# Mutations in a minibinder against a Rubrivivax hemerythrin domain-containing protein

The target was a hemerythrin domain-containing protein from Rubrivivax.

Target sequence: MSADAAVSSVPTTARAARPTRPERVHVPAPEGFEALDRTHREVQAMLGRFSALLDHVDDNGPDEEARRMAAEIRAFFDGHARQHHADEERLVFPSLLNSGNADLVHHVKRLQQDHGWLEEDWLELAPQIEAIERGYNWYDLPMLRHALPVFAALYDEHIVLEETVVYPAAKGHQQALAAGVSARTGS

Starting binder sequence: RRDRRDRRERRRERRERRDEEERHEERAKQFLKLFKRQFQRMASRIDEGDFSSRLFELYIEFFLFFLEELLEFLEEGEEEERKRRR

The predicted pose of the binder on its target:
Amino acid sequence: MSADAAVSSVPTTARAARPTRPERVHVPAPEGFEALDRTHREVQAMLGRFSALLDHVDDNGPDEEARRMAAEIRAFFDGHARQHHADEERLVFPSLLNSGNADLVHHVKRLQQDHGWLEEDWLELAPQIEAIERGYNWYDLPMLRHALPVFAALYDEHIVLEETVVYPAAKGHQQALAAGVSARTGS
Amino acid sequence: RRDRRDRRERRRERRERRDEEERHEERAKQFLKLFKRQFQRMASRIDEGDFSSRLFELYIEFFLFFLEELLEFLEEGEEEERKRRR
Repeated sequence: MSADAAVSSVPTTARAARPTRPERVHVPAPEGFEALDRTHREVQAMLGRFSALLDHVDDNGPDEEARRMAAEIRAFFDGHARQHHADEERLVFPSLLNSGNADLVHHVKRLQQDHGWLEEDWLELAPQIEAIERGYNWYDLPMLRHALPVFAALYDEHIVLEETVVYPAAKGHQQALAAGVSARTGS
Repeated sequence: RRDRRDRRERRRERRERRDEEERHEERAKQFLKLFKRQFQRMASRIDEGDFSSRLFELYIEFFLFFLEELLEFLEEGEEEERKRRR
């Protein structure tokens, strides 16, 4: 590794001017949390469709409707749900991990663990859903019927903790930081 | 000719039985892996004071499903042995 590359990438101090906050008054309800809440409704809806898929497959096999439902479920948990976890870890959790509140830190660490467990569980379920999506018959419906309630309960408890404890605390912490920055610059 | 047909039939039956046994073994391995994972997770939650009775009940239901599957497999083996002794 060349030391010259590190020197040439040093940012200039021309960025010493801080980004101007649009106004002293912070917008009270950040749109980021509304998007996060919306994704939680989508997770809940998709878990319901997952349950309905199993009922449908039980009655009809992996017909064209089952294939469309399976494709929708797989696309959601492969993509949007994983991105949602990443967004929380980037935008929500860091301020609480640095809050000095041991209970909040404990809750956030549990939520981080949940993200890993949920993503791991989905990797076990995904091949089964893919088999249904492709119209194959080797999926294990009895196994899915016992695994889905576990997956759903883990998500439900995860979402409840986020929405009742962690999101409110994160909103309050971000508002306090904005107010403190405004007070220092405005005084 | 008749002996050849009987031998082909027996080979096909043995192949089908072995395939079924392999499917059951693979399913049991996957189930045990999932159960061990869920049990370790619940133990972690107990240690951290985050126990969920709801998740625990669901893990027990999953474990009982596995035991019922194992019992059915064993009963199939007993039924096959009774057929051979006739």

All structures and outcomes below were computed, and none has been tested experimentally.

## 1. R37G, E48K and L58F

In the binder's first helix, R37 formed a salt bridge with target E124, and E48 grazed target H106 and Q113. In its second helix, L58 lay against target P149 and V150. When these mutations entered the binder, predicted affinity fell sharply. G37 made no lasting contact, K48 remained peripheral, and F58 additionally reached target A153. The lost bridge and glycine's tendency to loosen helices may have contributed, but neither effect was isolated.

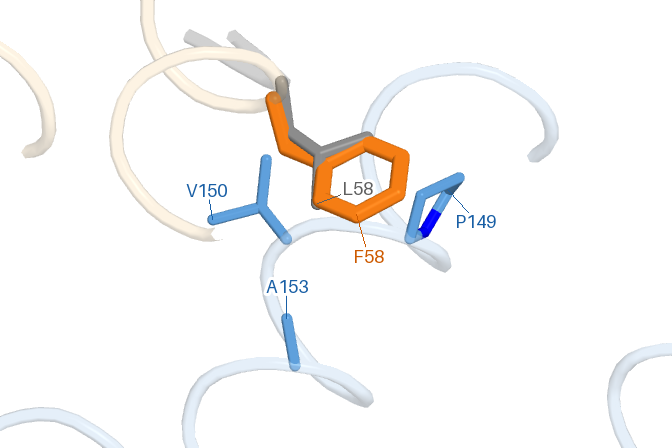
L58F beside target P149, V150 and A153, with the old side chain gray, the new one orange and target residues blue. Only one of the repeated predictions is pictured each time, with dashes for its possible hydrogen bonds; the text counts only contacts that most of the models share.

## 2. R27N, S52Y, L58M and F65I

Binder R27 paired with target D140, and S52, in the loop between the helices, hydrogen-bonded to target E157. L58 touched target P149 and V150, while F65 covered target P142, M143 and H146. This mutant was predicted to bind more weakly than the running best, still the starting design. The binder shifted: N27 bonded to target Q128 and the W138 backbone, Y52 turned to target R110, and I65 lost target P142. The new bonds apparently did not compensate for the old.

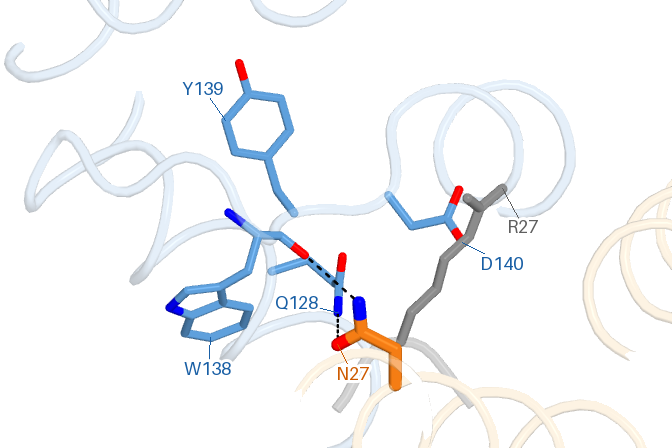
R27N near target Q128, W138 and D140, with the old binder overlaid on the new pose.

## 3. R41N, L55N, L58A and F62M

Binder R41 rested on target W117 and paired with E120 and D121. L55, L58 and F62 covered a largely nonpolar stretch of the target between M143 and E157. With these mutations, the binder likely ranked below the running best. N41 lost the salt bridges, N55 hydrogen-bonded to target E157 but left L154, and M62 touched target H146 and V150. Thinner hydrophobic coverage was one plausible cause.

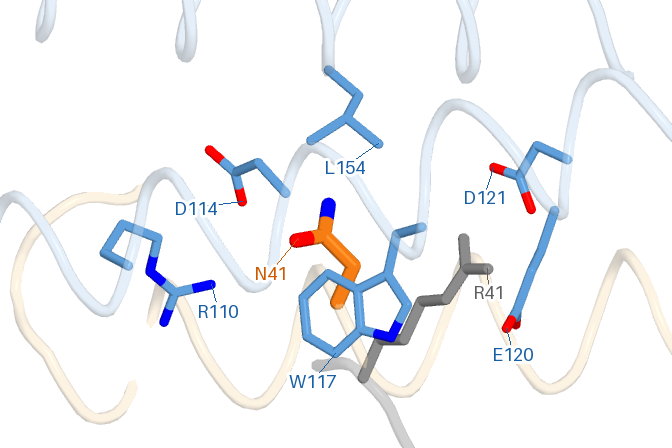
R41N among target W117, E120, D121 and L154.

## 4. F31Y, R37G and R45K

Binder F31 had no lasting contact, R37 paired with target E124, and R45 engaged target Q113, D114 and W117 near the like-charged R110. Once these mutations were introduced, predicted affinity held. Y31 hydrogen-bonded to target D140 and touched M143, K45 lost the polar contacts of R45, and binder K33 took over the bridge to target E124. Gains may have offset losses, and R37G evidently did not always bring a steep decline.

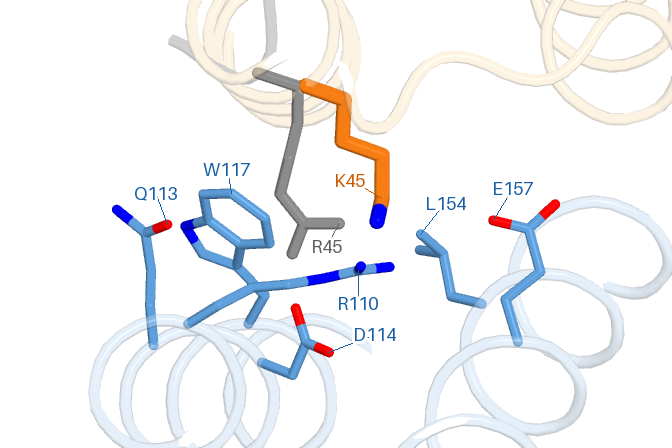
R45K among target R110, Q113, D114, W117 and L154.

## 5. R27Y, Q38F, L58A and E61Q

Binder R27 paired with target D140, and L58 touched target P149 and V150. Q38 brushed target D121 and V150, and E61 brushed target H146. In the model, this mutant bound about as strongly as the running best. Y27 stayed against target D140 without a salt bridge, F38 settled against target D121 and V150, and A58 kept leucine's partners. Neither the charge at 27 nor bulk at 58 seemed essential here.

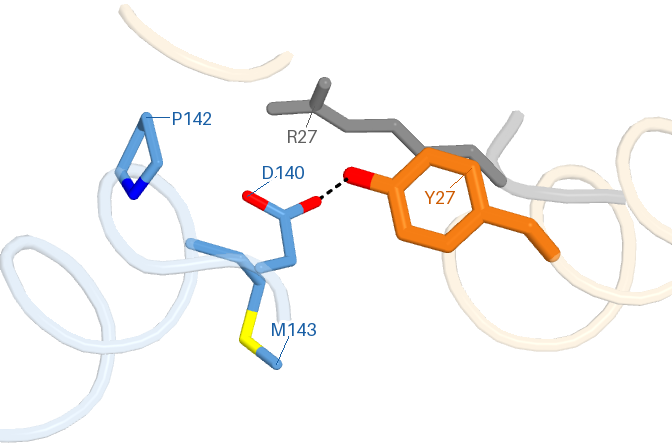
R27Y beside target D140, P142 and M143.

## 6. L34K, S44I and L58D

Binder L34 lay against target E124, S44 skimmed target Q113, and L58 met target P149 and V150. So mutated, the binder likely ranked below the running best. I44 gained target W117, but K34 made only glancing contact and D58 placed a carboxylate against leucine's nonpolar partners. Stripping water from a charge without supplying a countercharge is costly, which may explain the decline.

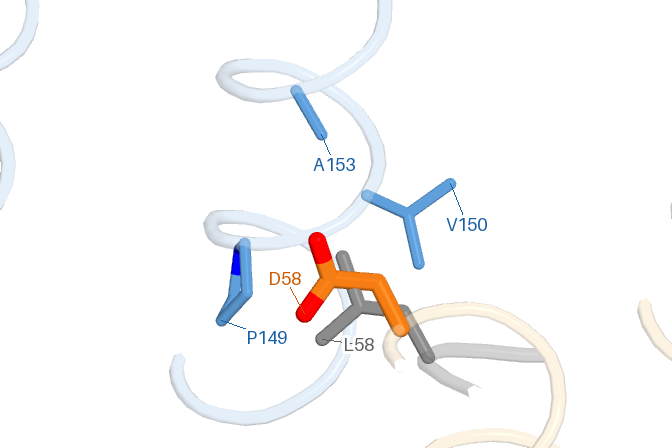
D58, from L58D, facing target P149, V150 and A153.

## 7. F31Y, L34F, R45E and F62Q

Binder F31 lacked a regular partner, L34 touched target E124, R45 paired with target D114 near R110, and F62 covered target M143, H146 and A147. With these mutations in place, computed affinity was essentially unchanged. Y31 again bonded to target D140, F34 extended to target M143 and A147, and Q62 bonded to the target H146 backbone. E45 paired with target R110, suggesting that either charge could find a partner there.

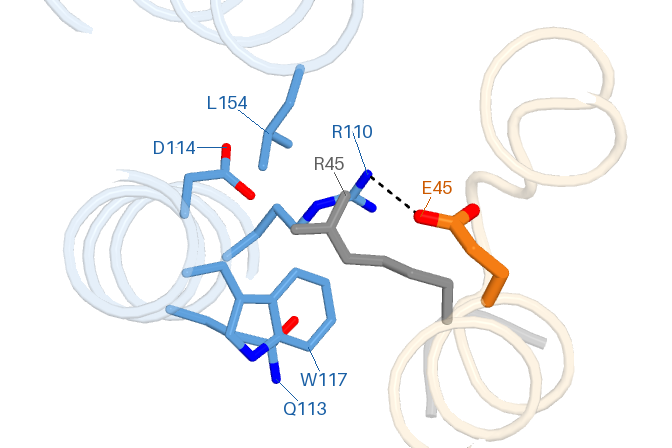
R45E near target R110, Q113 and D114.

## 8. R27N, R45I and F65M

Binder R27 and R45 formed salt bridges with target D140 and D114, respectively, and F65 covered target P142, M143 and H146. This mutant was expected to bind more weakly than the running best. M65 preserved those contacts, N27 again turned toward target Q128 and W138, and I45 had no lasting partner. Binder R41 also lost its bridge to target E120, so weakened charge pairing was a plausible cause.

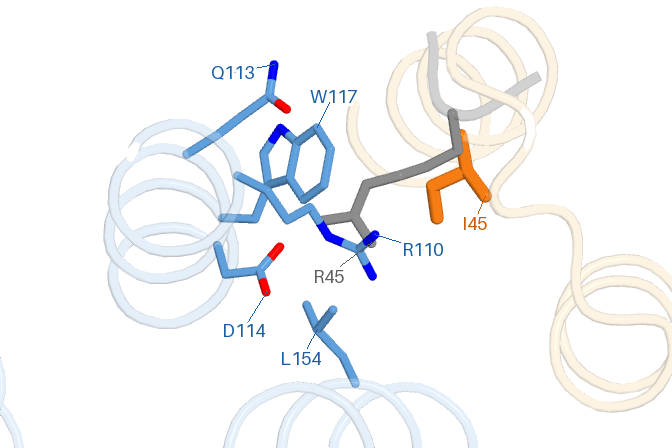
R45I near target R110, D114 and W117.

## 9. R37F, L55M and F62W

Binder R37 paired with target E124, L55 touched target A153, L154 and E157, and F62 touched target M143, H146 and A147. With these mutations, the binder likely ranked below the running best. F37 only grazed target E124, M55 kept leucine's partners, and W62 exchanged target M143 for V150. Unlike in mutant 4, no replacement bridge to target E124 appeared, which may have mattered.

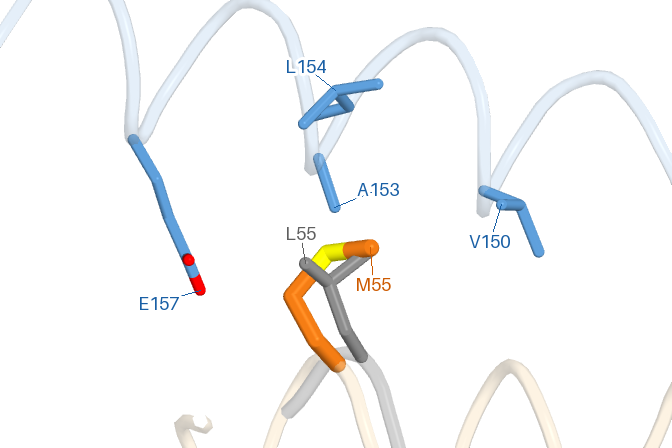
L55M against target A153, L154 and E157.

## 10. D50H, L58F, Y59W and F65H

Binder D50, in the loop, bonded to target H106 and paired with R110. L58 and Y59 both touched target V150, and F65 covered target P142, M143 and H146. When these mutations were made, predicted affinity held. H50 kept its neighbors without the polar bonds, F58 added target A153, W59 stayed on target V150, and H65 lost target M143. L58F was thus unlikely to explain mutant 1 alone.

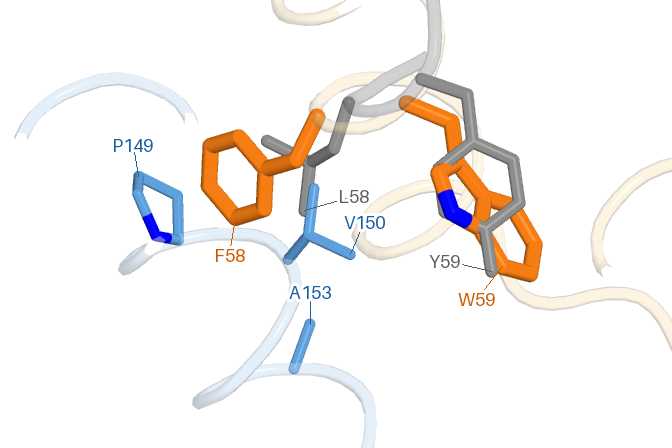
L58F and Y59W beside target P149, V150 and A153.

## 11. R2K, F31Y, L34M and L74A

Binder R2, F31 and L74 had no lasting target contact, while L34 touched target E124. This mutant was predicted to bind more strongly and became the running best, carrying all its mutations forward. Y31 hydrogen-bonded to target D140, both Y31 and M34 reached target M143, and binder Q38 bonded to target D121. Since K2 and A74 made no contact, the gain probably arose at 31 and 34, although F31Y had appeared earlier without a net benefit.

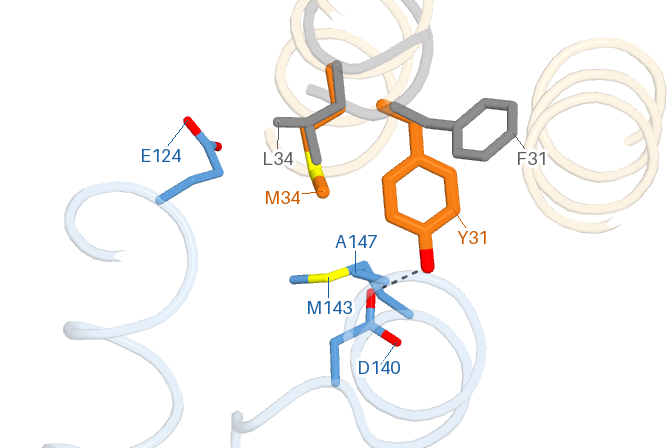
L34M and F31Y with target E124, D140 and M143.

## 12. Y31M, L55Y and F62Y

In the running best, Y31 bonded to target D140, L55 lightly touched the region around target L154, and F62 met target A147 and V150. With these mutations, the binder likely ranked below the running best. Y55 rested on target V150 and Y62 added target H146, but M31 disengaged and binder M34 lost target E124 and M143. Those losses suggested that Y31 helped seat this part of the helix.

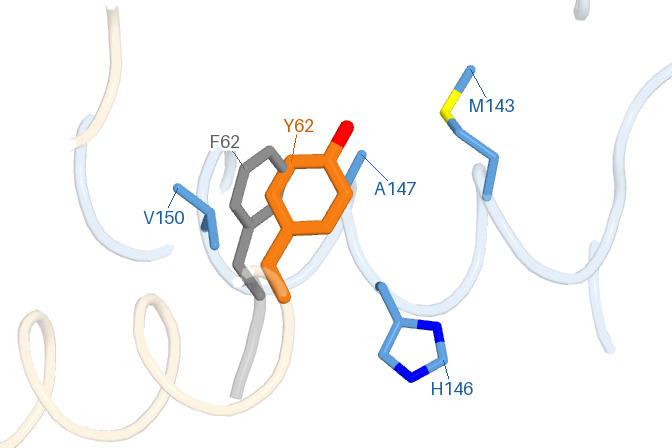
F62Y beside target H146, A147 and V150.

## 13. R11G, S44T and E48N

Binder R11 had no lasting contact, and S44 and E48 only brushed target Q113. After these mutations, modelled affinity stayed about level. T44 reached target W117 and N48 remained peripheral, while binder Q38 lost its bond to target D121. Such small exchanges may have cancelled out, and the running best was retained.

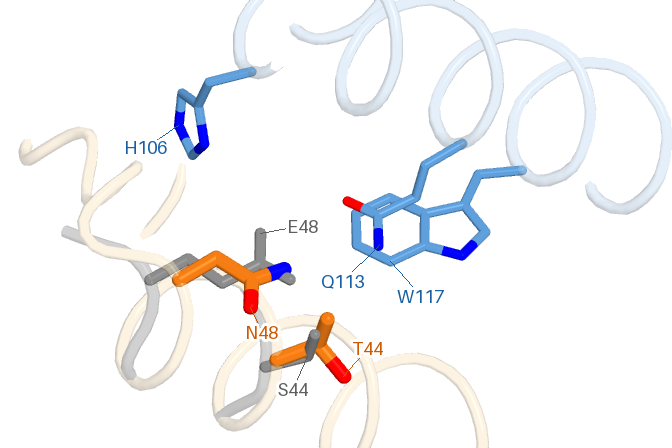
S44T and E48N near target H106, Q113 and W117.

## 14. R41A, E48N and F62L

Binder R41 engaged target W117, E120 and D121, E48 grazed target Q113, and F62 touched target A147 and V150. This mutant was computed to bind more strongly, and all its mutations passed into the new running best. A41 kept target W117, N48 hydrogen-bonded to target Q113, and L62 added target H146. Binder R37, Q38 and S44 gained contacts with target D121, E124 and W117, respectively. Smaller side chains may have let the helices settle closer, though no mutation could be credited alone.

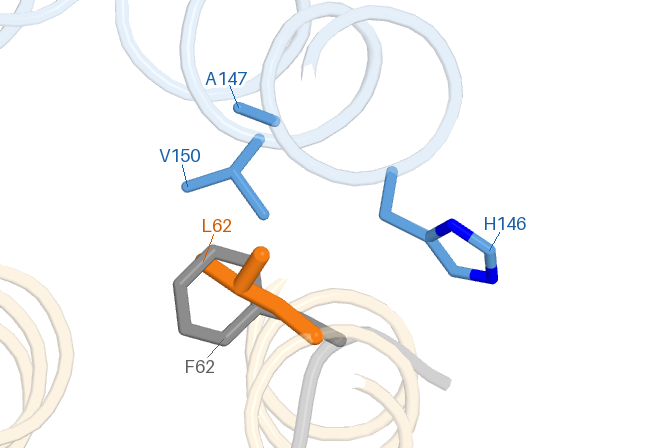
F62L against target H146, A147 and V150.

## 15. M34L, S44A, Y59D and L62F

Binder M34 touched target E124 and M143, S44 touched target W117, Y59 touched target V150, and L62 covered target H146, A147 and V150. With these mutations, the binder likely ranked far below the running best. L34 lost target M143, A44 and D59 made only faint contacts, F62 moved toward target M143, and binder Q38 lost its hydrogen bonds. A carboxylate beside target V150 probably compounded the poorer fit.

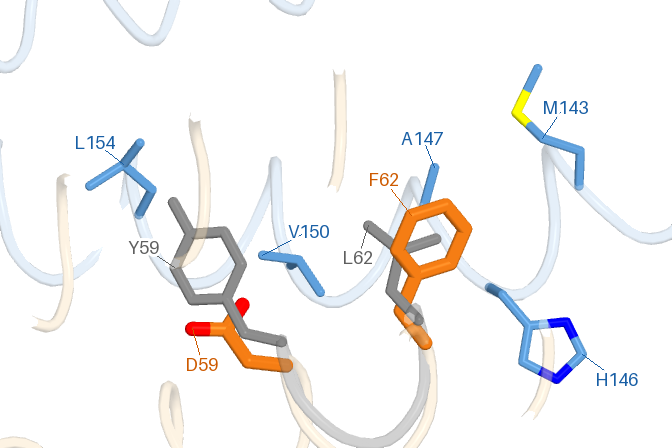
L62F and Y59D near target M143, H146, A147 and V150.

## 16. Y31F, S44G and L62F

Binder Y31 bonded to target D140, S44 met target W117, and L62 covered target H146, A147 and V150. When these mutations were introduced, predicted affinity dropped steeply. F31, lacking the hydroxyl, only grazed target D140, G44 lost contact, and binder Q38 lost its bond to target E124. F62 kept leucine's partners, so the contacts pointed toward the first helix, although both mutants restoring F62 fared badly.

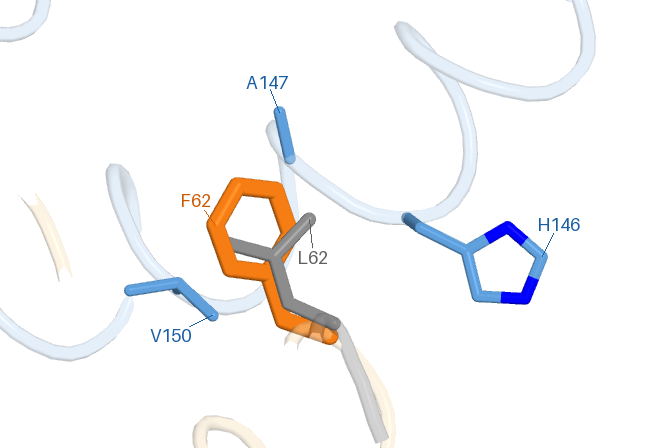
L62F beside target H146, A147 and V150.

## 17. R7E, Q40K and L71V

Binder R7 and L71 had no lasting target contact, and Q40 skimmed target W117. This mutant was predicted to bind about as strongly as the running best. The contacts were unchanged, consistent with these positions contributing little to the interface.

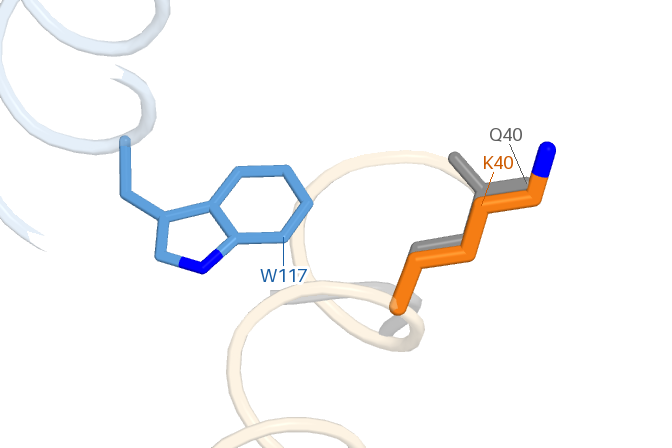
Q40K near target W117.

## 18. Q38H, R45K and D50T

Binder Q38 bonded to target D121 and E124, R45 paired with target D114 and E157, and D50 paired with target R110. With these mutations, the binder likely ranked alongside the running best. H38 kept the bond to target E124, K45 kept the bridge to target D114, and T50 touched target R110 without pairing. New contacts from binder N48 to target H106 and R110 may have offset the losses.

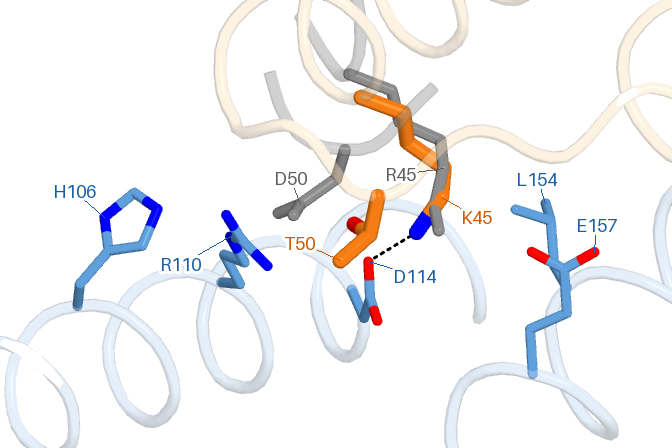
R45K and D50T among target H106, R110, D114 and E157.

## The best design and the target's preferences

Mutant 14 was best overall and outranked the starting design, with a confidently predicted interface. It carried R2K, F31Y, L34M, R41A, E48N, F62L and L74A.

Final binder sequence: RKDRRDRRERRRERRERRDEEERHEERAKQYLKMFKRQFQAMASRIDNGDFSSRLFELYIELFLFFLEELLEFAEEGEEEERKRRR

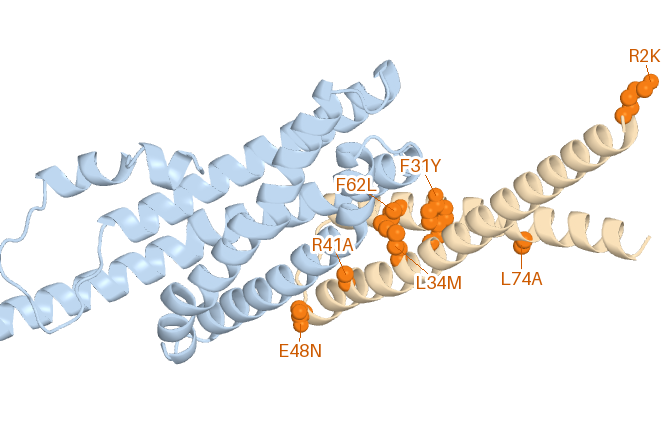
The final complex, with the target pale blue, the binder pale orange and side chains differing from the start as orange spheres.

On the binder's first helix, the predictions favored tyrosine at 31 for target D140 and methionine at 34 for target M143. They also favored arginine at 37 and a hydrogen-bond donor at 38 for target D121 and E124, small residues at 41 and 44 against target W117, and asparagine at 48 for target Q113. Position 45 accepted either charge, and the loop's salt bridge from 50 appeared dispensable.

On the second helix, they favored leucine at 55 and 62, a nonpolar residue at 58 and aromatic residues at 59 and 65, covering the target from P142 to L154. They disfavored aspartate at 58 or 59, asparagine at 27, glycine at 44, replacing Y31 and restoring F62. Because every mutant combined several mutations, each preference remained an inference.